Designing a minibinder against an XRE family transcriptional regulator

The target is a transcriptional regulator of the XRE family, or possibly one domain of it.

Target sequence: MAITYKPLLKLLVERGMKKMDLRTELSLGPSTIAKFDKGEYVSLEVIEKLCAFFDVQPNDIIEYVKEQEG

Starting binder, 94 residues: GLLDLDSPAGRAREARRFRSLYNFARFILRSAVADARRRGVRDPDRYIRDARAALREMERILSRPGFSLADERRVRALIRRFDAYARRIEAALQ

A model of the two together, with the target as the first chain:
């Protein structure tokens, strides 16, 4: 499965925020933050929390990356 | 801004967000199923069935006109259930 959180990282820059702010504002653990860097799935619940906090849609947080066999 | 959960516009905005999240969840499950089939792992079928059931119920709620606070609570509960089944599928696949 291939996804990227580059949209989230761009959104943080646009809003003047750091990844640490997500930990404090949304009570996210360090393992969740690491998954954003690795392109790993975190959960629908975390993605919903991010959308609600920033008032955006899931496509503003994550992006589907097509697998090579495709 | 001025939109909140009690306004029709605010509730419609929330419903659109959950519909988008539902579509992403469908992609996540489809990817997990393909991986399970590729690996030949026999255990995921029950977790896949349950994850699909959670998504079907989300779709039923999200396809109706209106999106009440009770609907939101139910969809959030279904999101938690989907996440739990997704974790079980991942564990079965290693």
């Amino acid at each position: 499965m291939a996804i990227t959180y580059k949209p989230l990282l761009k959104l943080l820059v646009e809003r003047g925020m750091k990844k640490m702010d997500l930990r404090t504002e949304l009570s996210l653990g360090p393992s969740t933050i690491a998954k954003f860097d690795k392109g790993e799935y975190v959960s629908l619940e975390v993605i919903e929390k991010l959308c609600a906090f920033f008032d955006v849609q899931p496509n503003d947080i994550i992006e589907y990356v097509k697998e090579q066999e495709g | 801004g001025l939109l909140d959960l009690d306004s029709p516009a605010g509730r419609a905005r929330e419903a659109r967000r959950f519909r988008s999240l539902y579509n992403f969840a469908r992609f996540i499950l489809r990817s997990a199923v393909a991986d399970a089939r590729r690996r030949g792992v026999r255990d995921p079928d029950r977790y896949i069935r349950d994850a699909r059931a959670a998504l079907r119920e989300m779709e039923r709620i999200l396809s109706r006109p209106g999106f009440s606070l009770a609907d939101e609570r139910r969809v959030r509960a279904l999101i938690r259930r989907f996440d739990a089944y997704a974790r079980r599928i991942e564990a079965a696949l290693q």

The target's site combines nonpolar side chains (I3, L44, I47, P58, I62), tyrosines (Y41, Y64) and acidic residues (E45, E48, D55). The binder meets it with helices 1 and 3. All structures and binding effects here come from computation and have not been tested experimentally. Each round makes substitutions in the incumbent, the best binder so far, and is judged against it.

1. Is binding predicted to be better or worse after L21W in helix 1? Result: Far worse. The binder's L21 nestles against the target's I47, E48 and P58. With tryptophan, no reliable complex emerges, suggesting that the ring is too bulky for this spot.

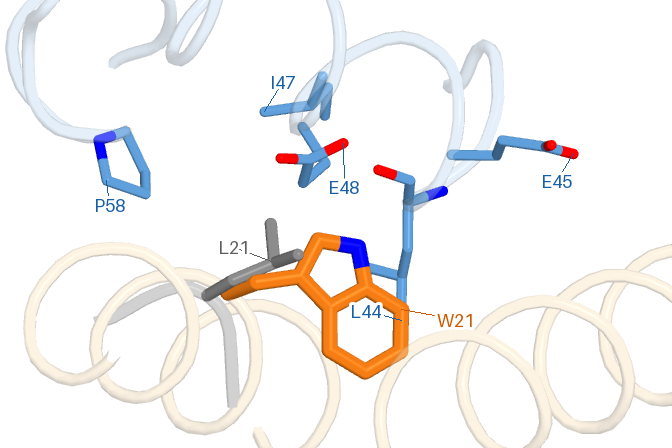
L21W overlaid on the earlier pose near target I47, E48 and P58, with the old side chain gray, the new one orange and target residues blue. Throughout, dashed lines are the polar contacts of just the one model drawn; the discussion ignores those that don't recur across predictions.

2. What is the predicted verdict on L21A: tighter, looser or the same? Result: Much looser. The binder again finds no convincing placement. Alanine probably leaves a gap where leucine meets the target's I47 and P58, so shrinking this side chain is no remedy.

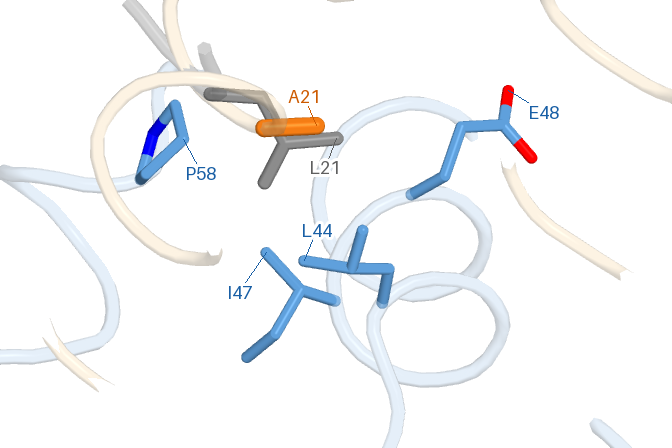
L21A beside target I47, E48 and P58.

3. Is F82L in helix 3 bad news for predicted binding? Result: No, it is neutral news. Leucine touches the target's L44 just as phenylalanine does, so the ring seems dispensable. Some helix 1 contacts shift, and the incumbent stays.

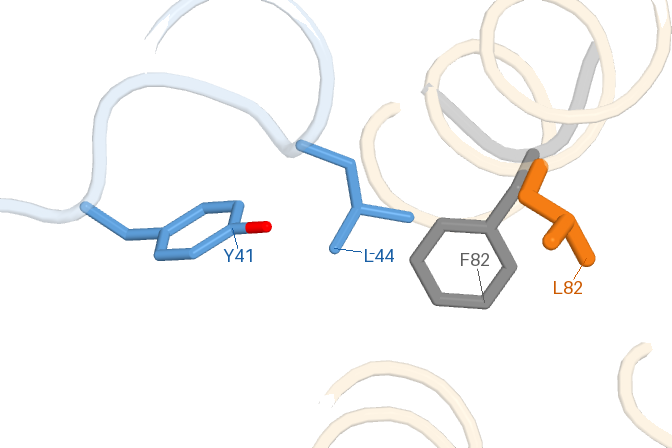
F82L beside target Y41 and L44.

4. How do A25W in helix 1 and D83S in helix 3 change predicted binding? Result: They erode it severely, leaving no dependable pose. The binder's A25 lies against the target's L44, while its D83 hydrogen-bonds to the target's Y41 and the backbone of L44 and E45. Crowding by tryptophan or the shorter reach of serine could be responsible.

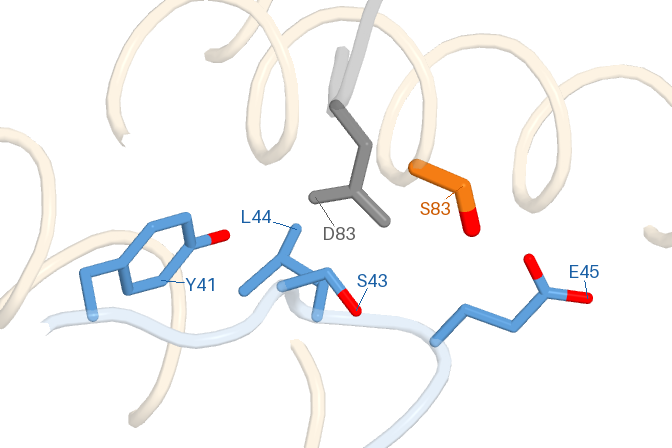
D83S overlaid on the earlier pose near target Y41, S43, L44 and E45.

5. Should the binder do better or worse with F18L and F27Y in helix 1? Result: Worse, by prediction. Leucine loses the contact F18 makes with the target's E48. Tyrosine keeps F27's contacts with the target's M1, I3 and Y64 and adds a hydrogen bond to the backbone of its A2. That addition does not rescue the pair, and neither effect is isolated.

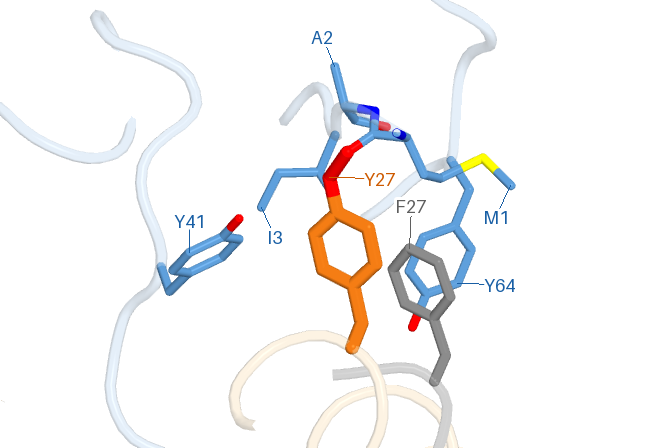
F27Y beside target M1, A2, I3 and Y64.

6. Is modeled binding tighter, looser or the same with F27D? Result: About the same, so the incumbent stays. Aspartate gives up the target's M1 and I3 but still touches its Y64. Tolerance of so drastic a change suggests that this position contributes little.

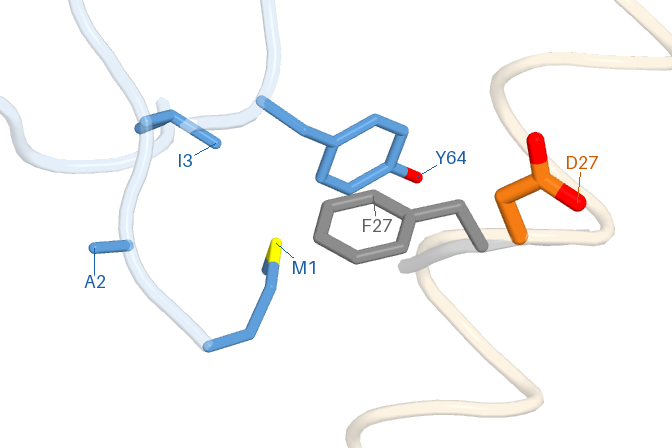
F27D beside target M1, I3 and Y64.

7. Does A25P spell trouble for predicted binding? Result: Yes, binding suffers badly, and the model cannot place the binder with confidence. Proline lacks the backbone NH that a helix relies on, so it likely distorts helix 1 just where alanine meets the target's L44.

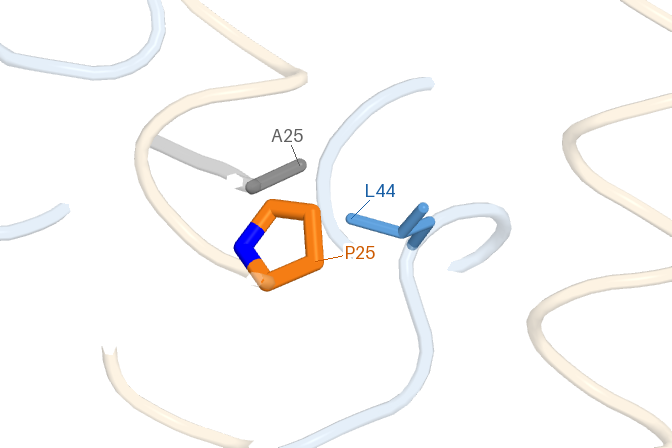
A25P beside target L44.

8. What do L21R and F27L do to expected binding? Result: They weaken it greatly, and no trustworthy complex forms. Arginine brings a long, charged side chain to the snug spot by the target's I47 and P58. It is the likelier cause, since binder position 27 tolerates even aspartate, though the pair cannot prove this.

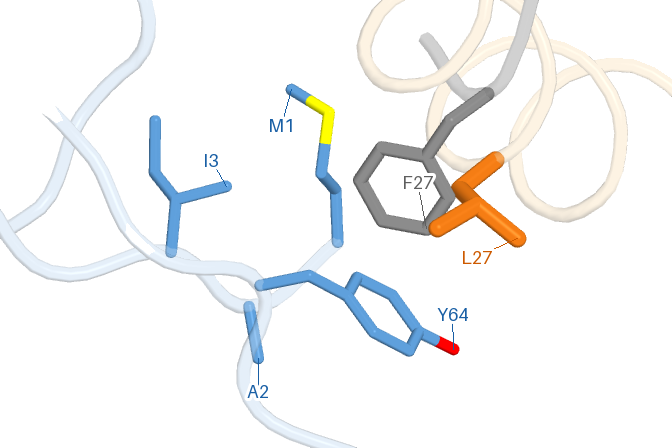
F27L overlaid on the earlier pose near target M1, I3 and Y64.

9. Would modeled binding be better or worse after S20F and I28L in helix 1? Result: Worse. Phenylalanine extends serine's contact with the target's P58 to N59 and I62, and leucine keeps isoleucine's contact with the target's Y41. Yet the binder's L21 loses touch with P58. The added bulk may unsettle that fit, although either substitution could contribute.

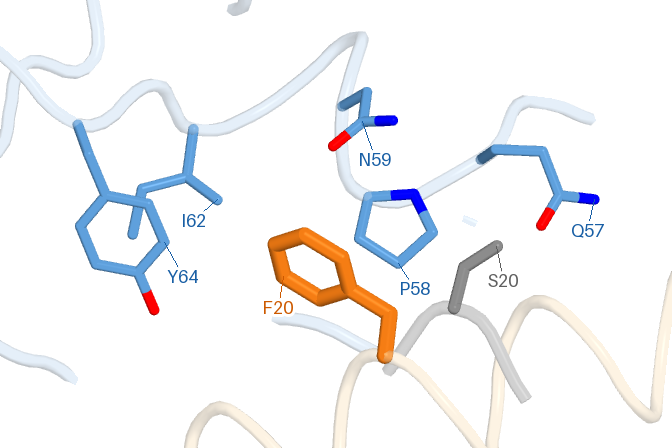
S20F beside target P58, N59 and I62.

10. Does I79D in helix 3 make predicted binding tighter, looser or no different? Result: Far looser, with no credible pose. The binder's I79 rests on the target's L44 and E45. Aspartate probably suits neither, offering little nonpolar surface to the leucine and a like charge to the glutamate.

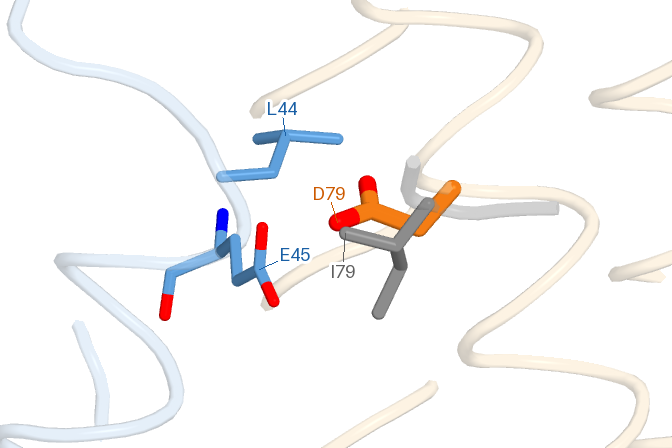
I79D overlaid on the earlier pose near target L44 and E45.

11. Are L21F and I28L bad news for modeled binding? Result: Yes, very bad, and the binder's placement becomes uncertain. I28L appears in round 9 without losing the pose, so suspicion falls on phenylalanine. The spot by the target's I47, E48 and P58 seems matched to leucine's size and shape.

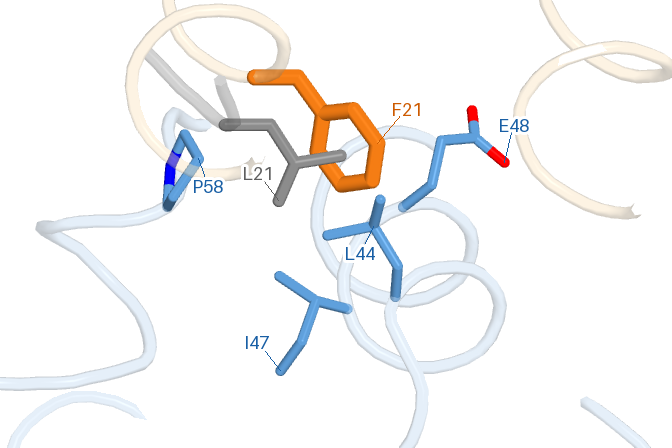
L21F beside target I47, E48 and P58.

12. How do F24D and I28E in helix 1 affect predicted binding? Result: They erode it sharply, and no reliable complex remains. The binder's F24 reaches the target's I3, Y41, L44 and I62, and its I28 leans on Y41. Burying carboxylates against this largely nonpolar surface is probably costly, though their shares are unknown.

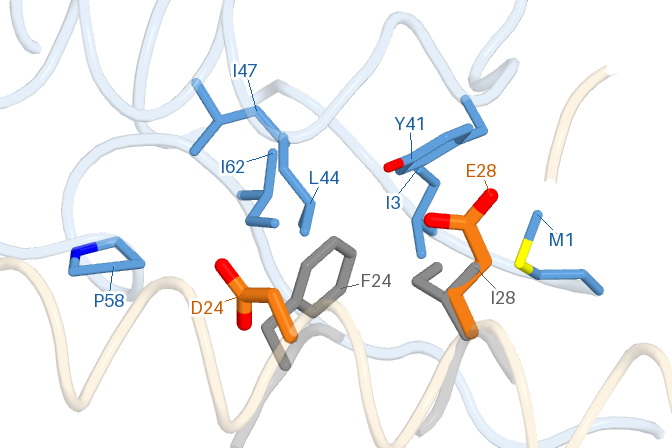
F24D and I28E overlaid on the earlier pose near target I3, Y41, L44 and I62.

13. Is binding expected to be better or worse with I28K in helix 1 and R80P in helix 3? Result: Much worse, without a convincing pose. Lysine places a charge by the target's Y41 ring. Proline removes the arginine touching the target's E45 and may kink helix 3. Either could explain the drop.

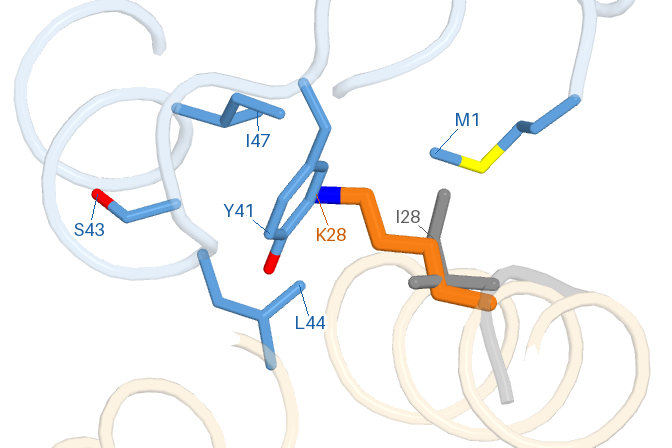
I28K overlaid on the earlier pose near target Y41 and L44.

14. What is the computed verdict on I28M: tighter, looser or the same? Result: Much the same, and the incumbent stays. Methionine, also nonpolar, takes over the contact with the target's Y41. The binder's D83 loses its hydrogen bond to that tyrosine at no evident cost.

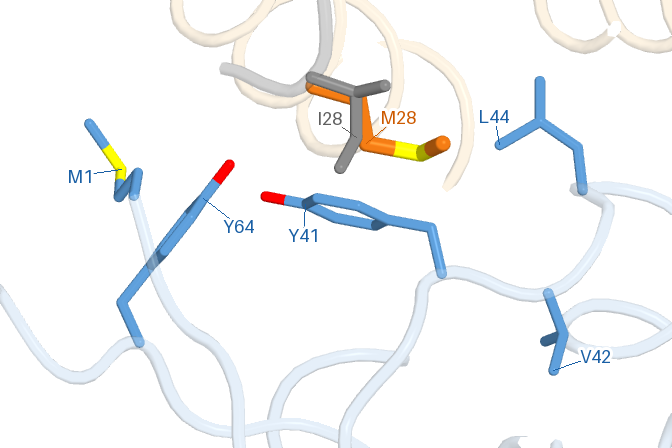
I28M beside target Y41.

15. Is F24Y bad news for predicted binding? Result: No, good news: binding rises, and this variant becomes the incumbent. The ring keeps the target's L44 and I62, trades I3 and Y41 for I47, and gains a hydrogen bond to the backbone of V42. The hydroxyl plausibly anchors the ring while preserving its nonpolar fit. The binder's F27 and S31 now meet the target's Y41, with S31 hydrogen-bonding to it in place of D83, while the binder's F18 leaves the target's E48.

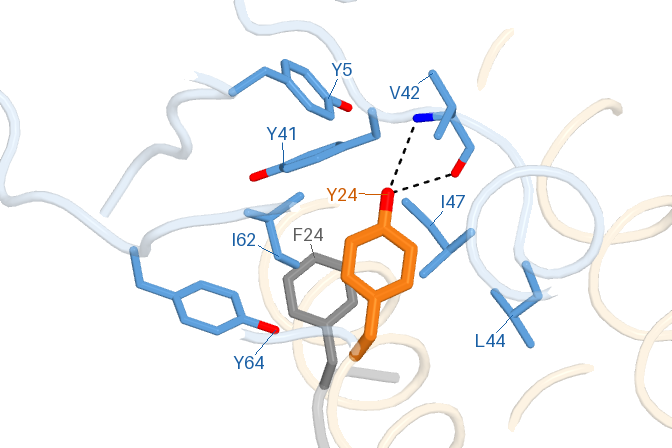
F24Y beside target V42, L44, I47 and I62.

16. What does A54V in helix 2 do to modeled binding? Result: It boosts it, so V54 joins Y24 in the incumbent. Neither alanine nor valine makes lasting contact with the target, and the interface therefore offers no explanation. Better packing within the binder is only a guess.

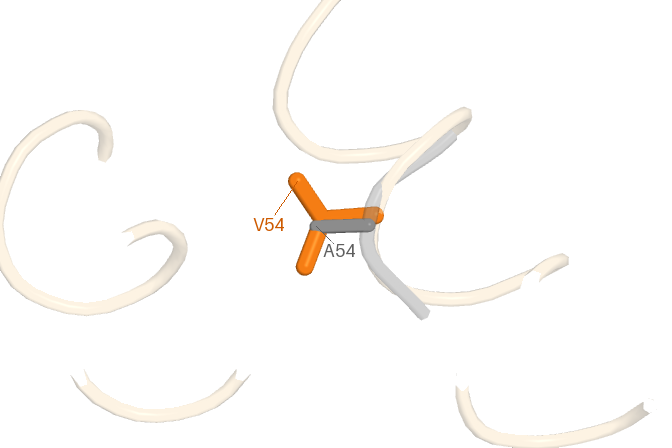
A54V, with no target residue close enough to be drawn.

17. Would predicted binding be better or worse after D83E? Result: Far worse. Glutamate still touches the target's S43 and L44 and hydrogen-bonds to the L44 backbone, but loses aspartate's bond to the E45 backbone. Exposed backbone NH groups at the start of a helix welcome a well-placed carboxylate, and the extra carbon likely spoils that geometry.

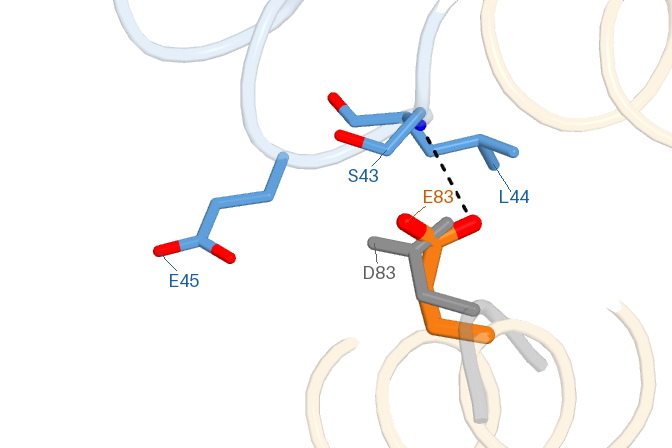
D83E beside target S43, L44 and E45.

18. Do Y24E and I79F leave expected binding tighter, looser or the same? Result: Much looser, with no dependable placement. Glutamate removes the ring that covers the target's L44, I47 and I62, echoing the acid in round 12. Phenylalanine at binder position 79 may also crowd the target's L44, so the cause stays open.

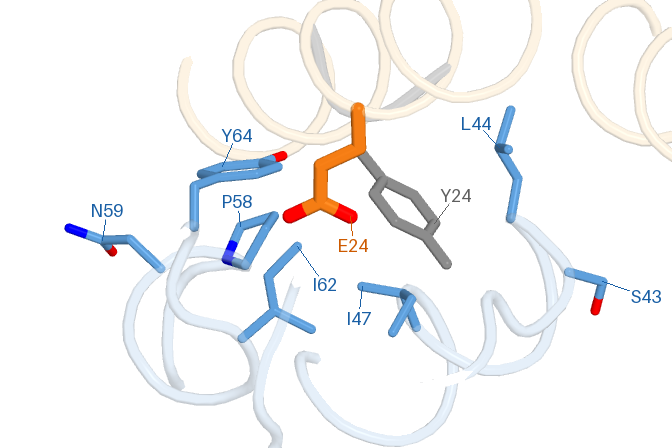
Y24E overlaid on the earlier pose near target L44, I47 and I62.

19. Do L2P in the N-terminal loop and R17M in helix 1 spell trouble for predicted binding? Result: No, binding improves, and both enter the incumbent. Binder position 2 has no steady target contact before or after. Methionine gives up arginine's contact with the target's C51 and salt bridge to D55, settling against E48 and P58 while its backbone still hydrogen-bonds to Q57. Nonpolar packing may outweigh the lost salt bridge, but neither substitution is tested alone.

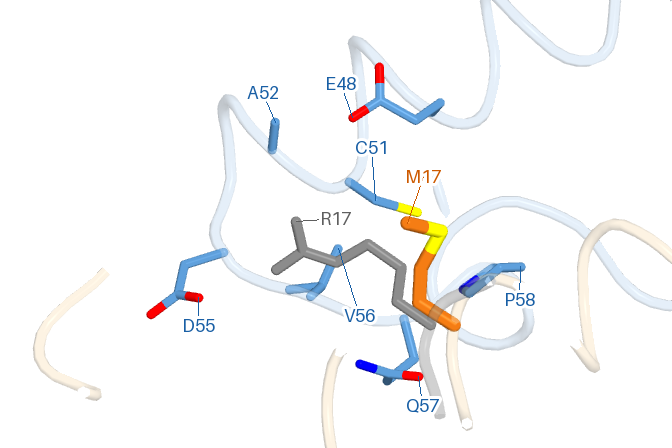
R17M beside target E48, C51, D55, Q57 and P58.

The best design overall carries L2P, R17M, F24Y and A54V. It is predicted to bind far better than the starting binder, with a confidently modeled interface.

Final sequence: GPLDLDSPAGRAREARMFRSLYNYARFILRSAVADARRRGVRDPDRYIRDARAVLREMERILSRPGFSLADERRVRALIRRFDAYARRIEAALQ

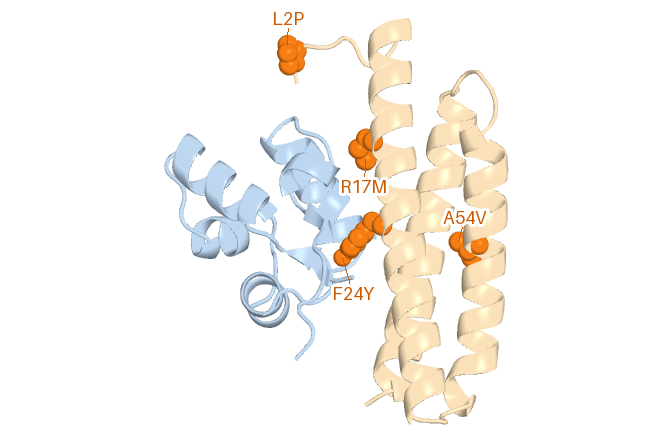
The final complex, with the target pale blue, the binder pale orange and side chains that differ from the start as orange spheres.

The predictions favor close nonpolar packing around the target's L44, I47, P58 and I62, anchored by hydrogen bonds to its backbone. On the binder, that means leucine at 21, tyrosine at 24 reaching the target's V42 backbone, alanine at 25, isoleucine at 79, and aspartate at 83 engaging the backbone of the target's L44 and E45. Around this core, the binder's R13, R76 and E90 form salt bridges with the target's D55, E48 and K35, respectively, though no round tests them. Binder M17 is favored in combination with P2, and V54 helps without touching the target.

There is latitude at binder position 27, while 28 accepts methionine and 82 accepts leucine. The predictions disfavor resizing L21, lengthening D83, putting acid at 79 or placing proline within the contacting helices. From paired substitutions, they also caution against charge at 21, 24 or 28 and bulk at 20 or 25.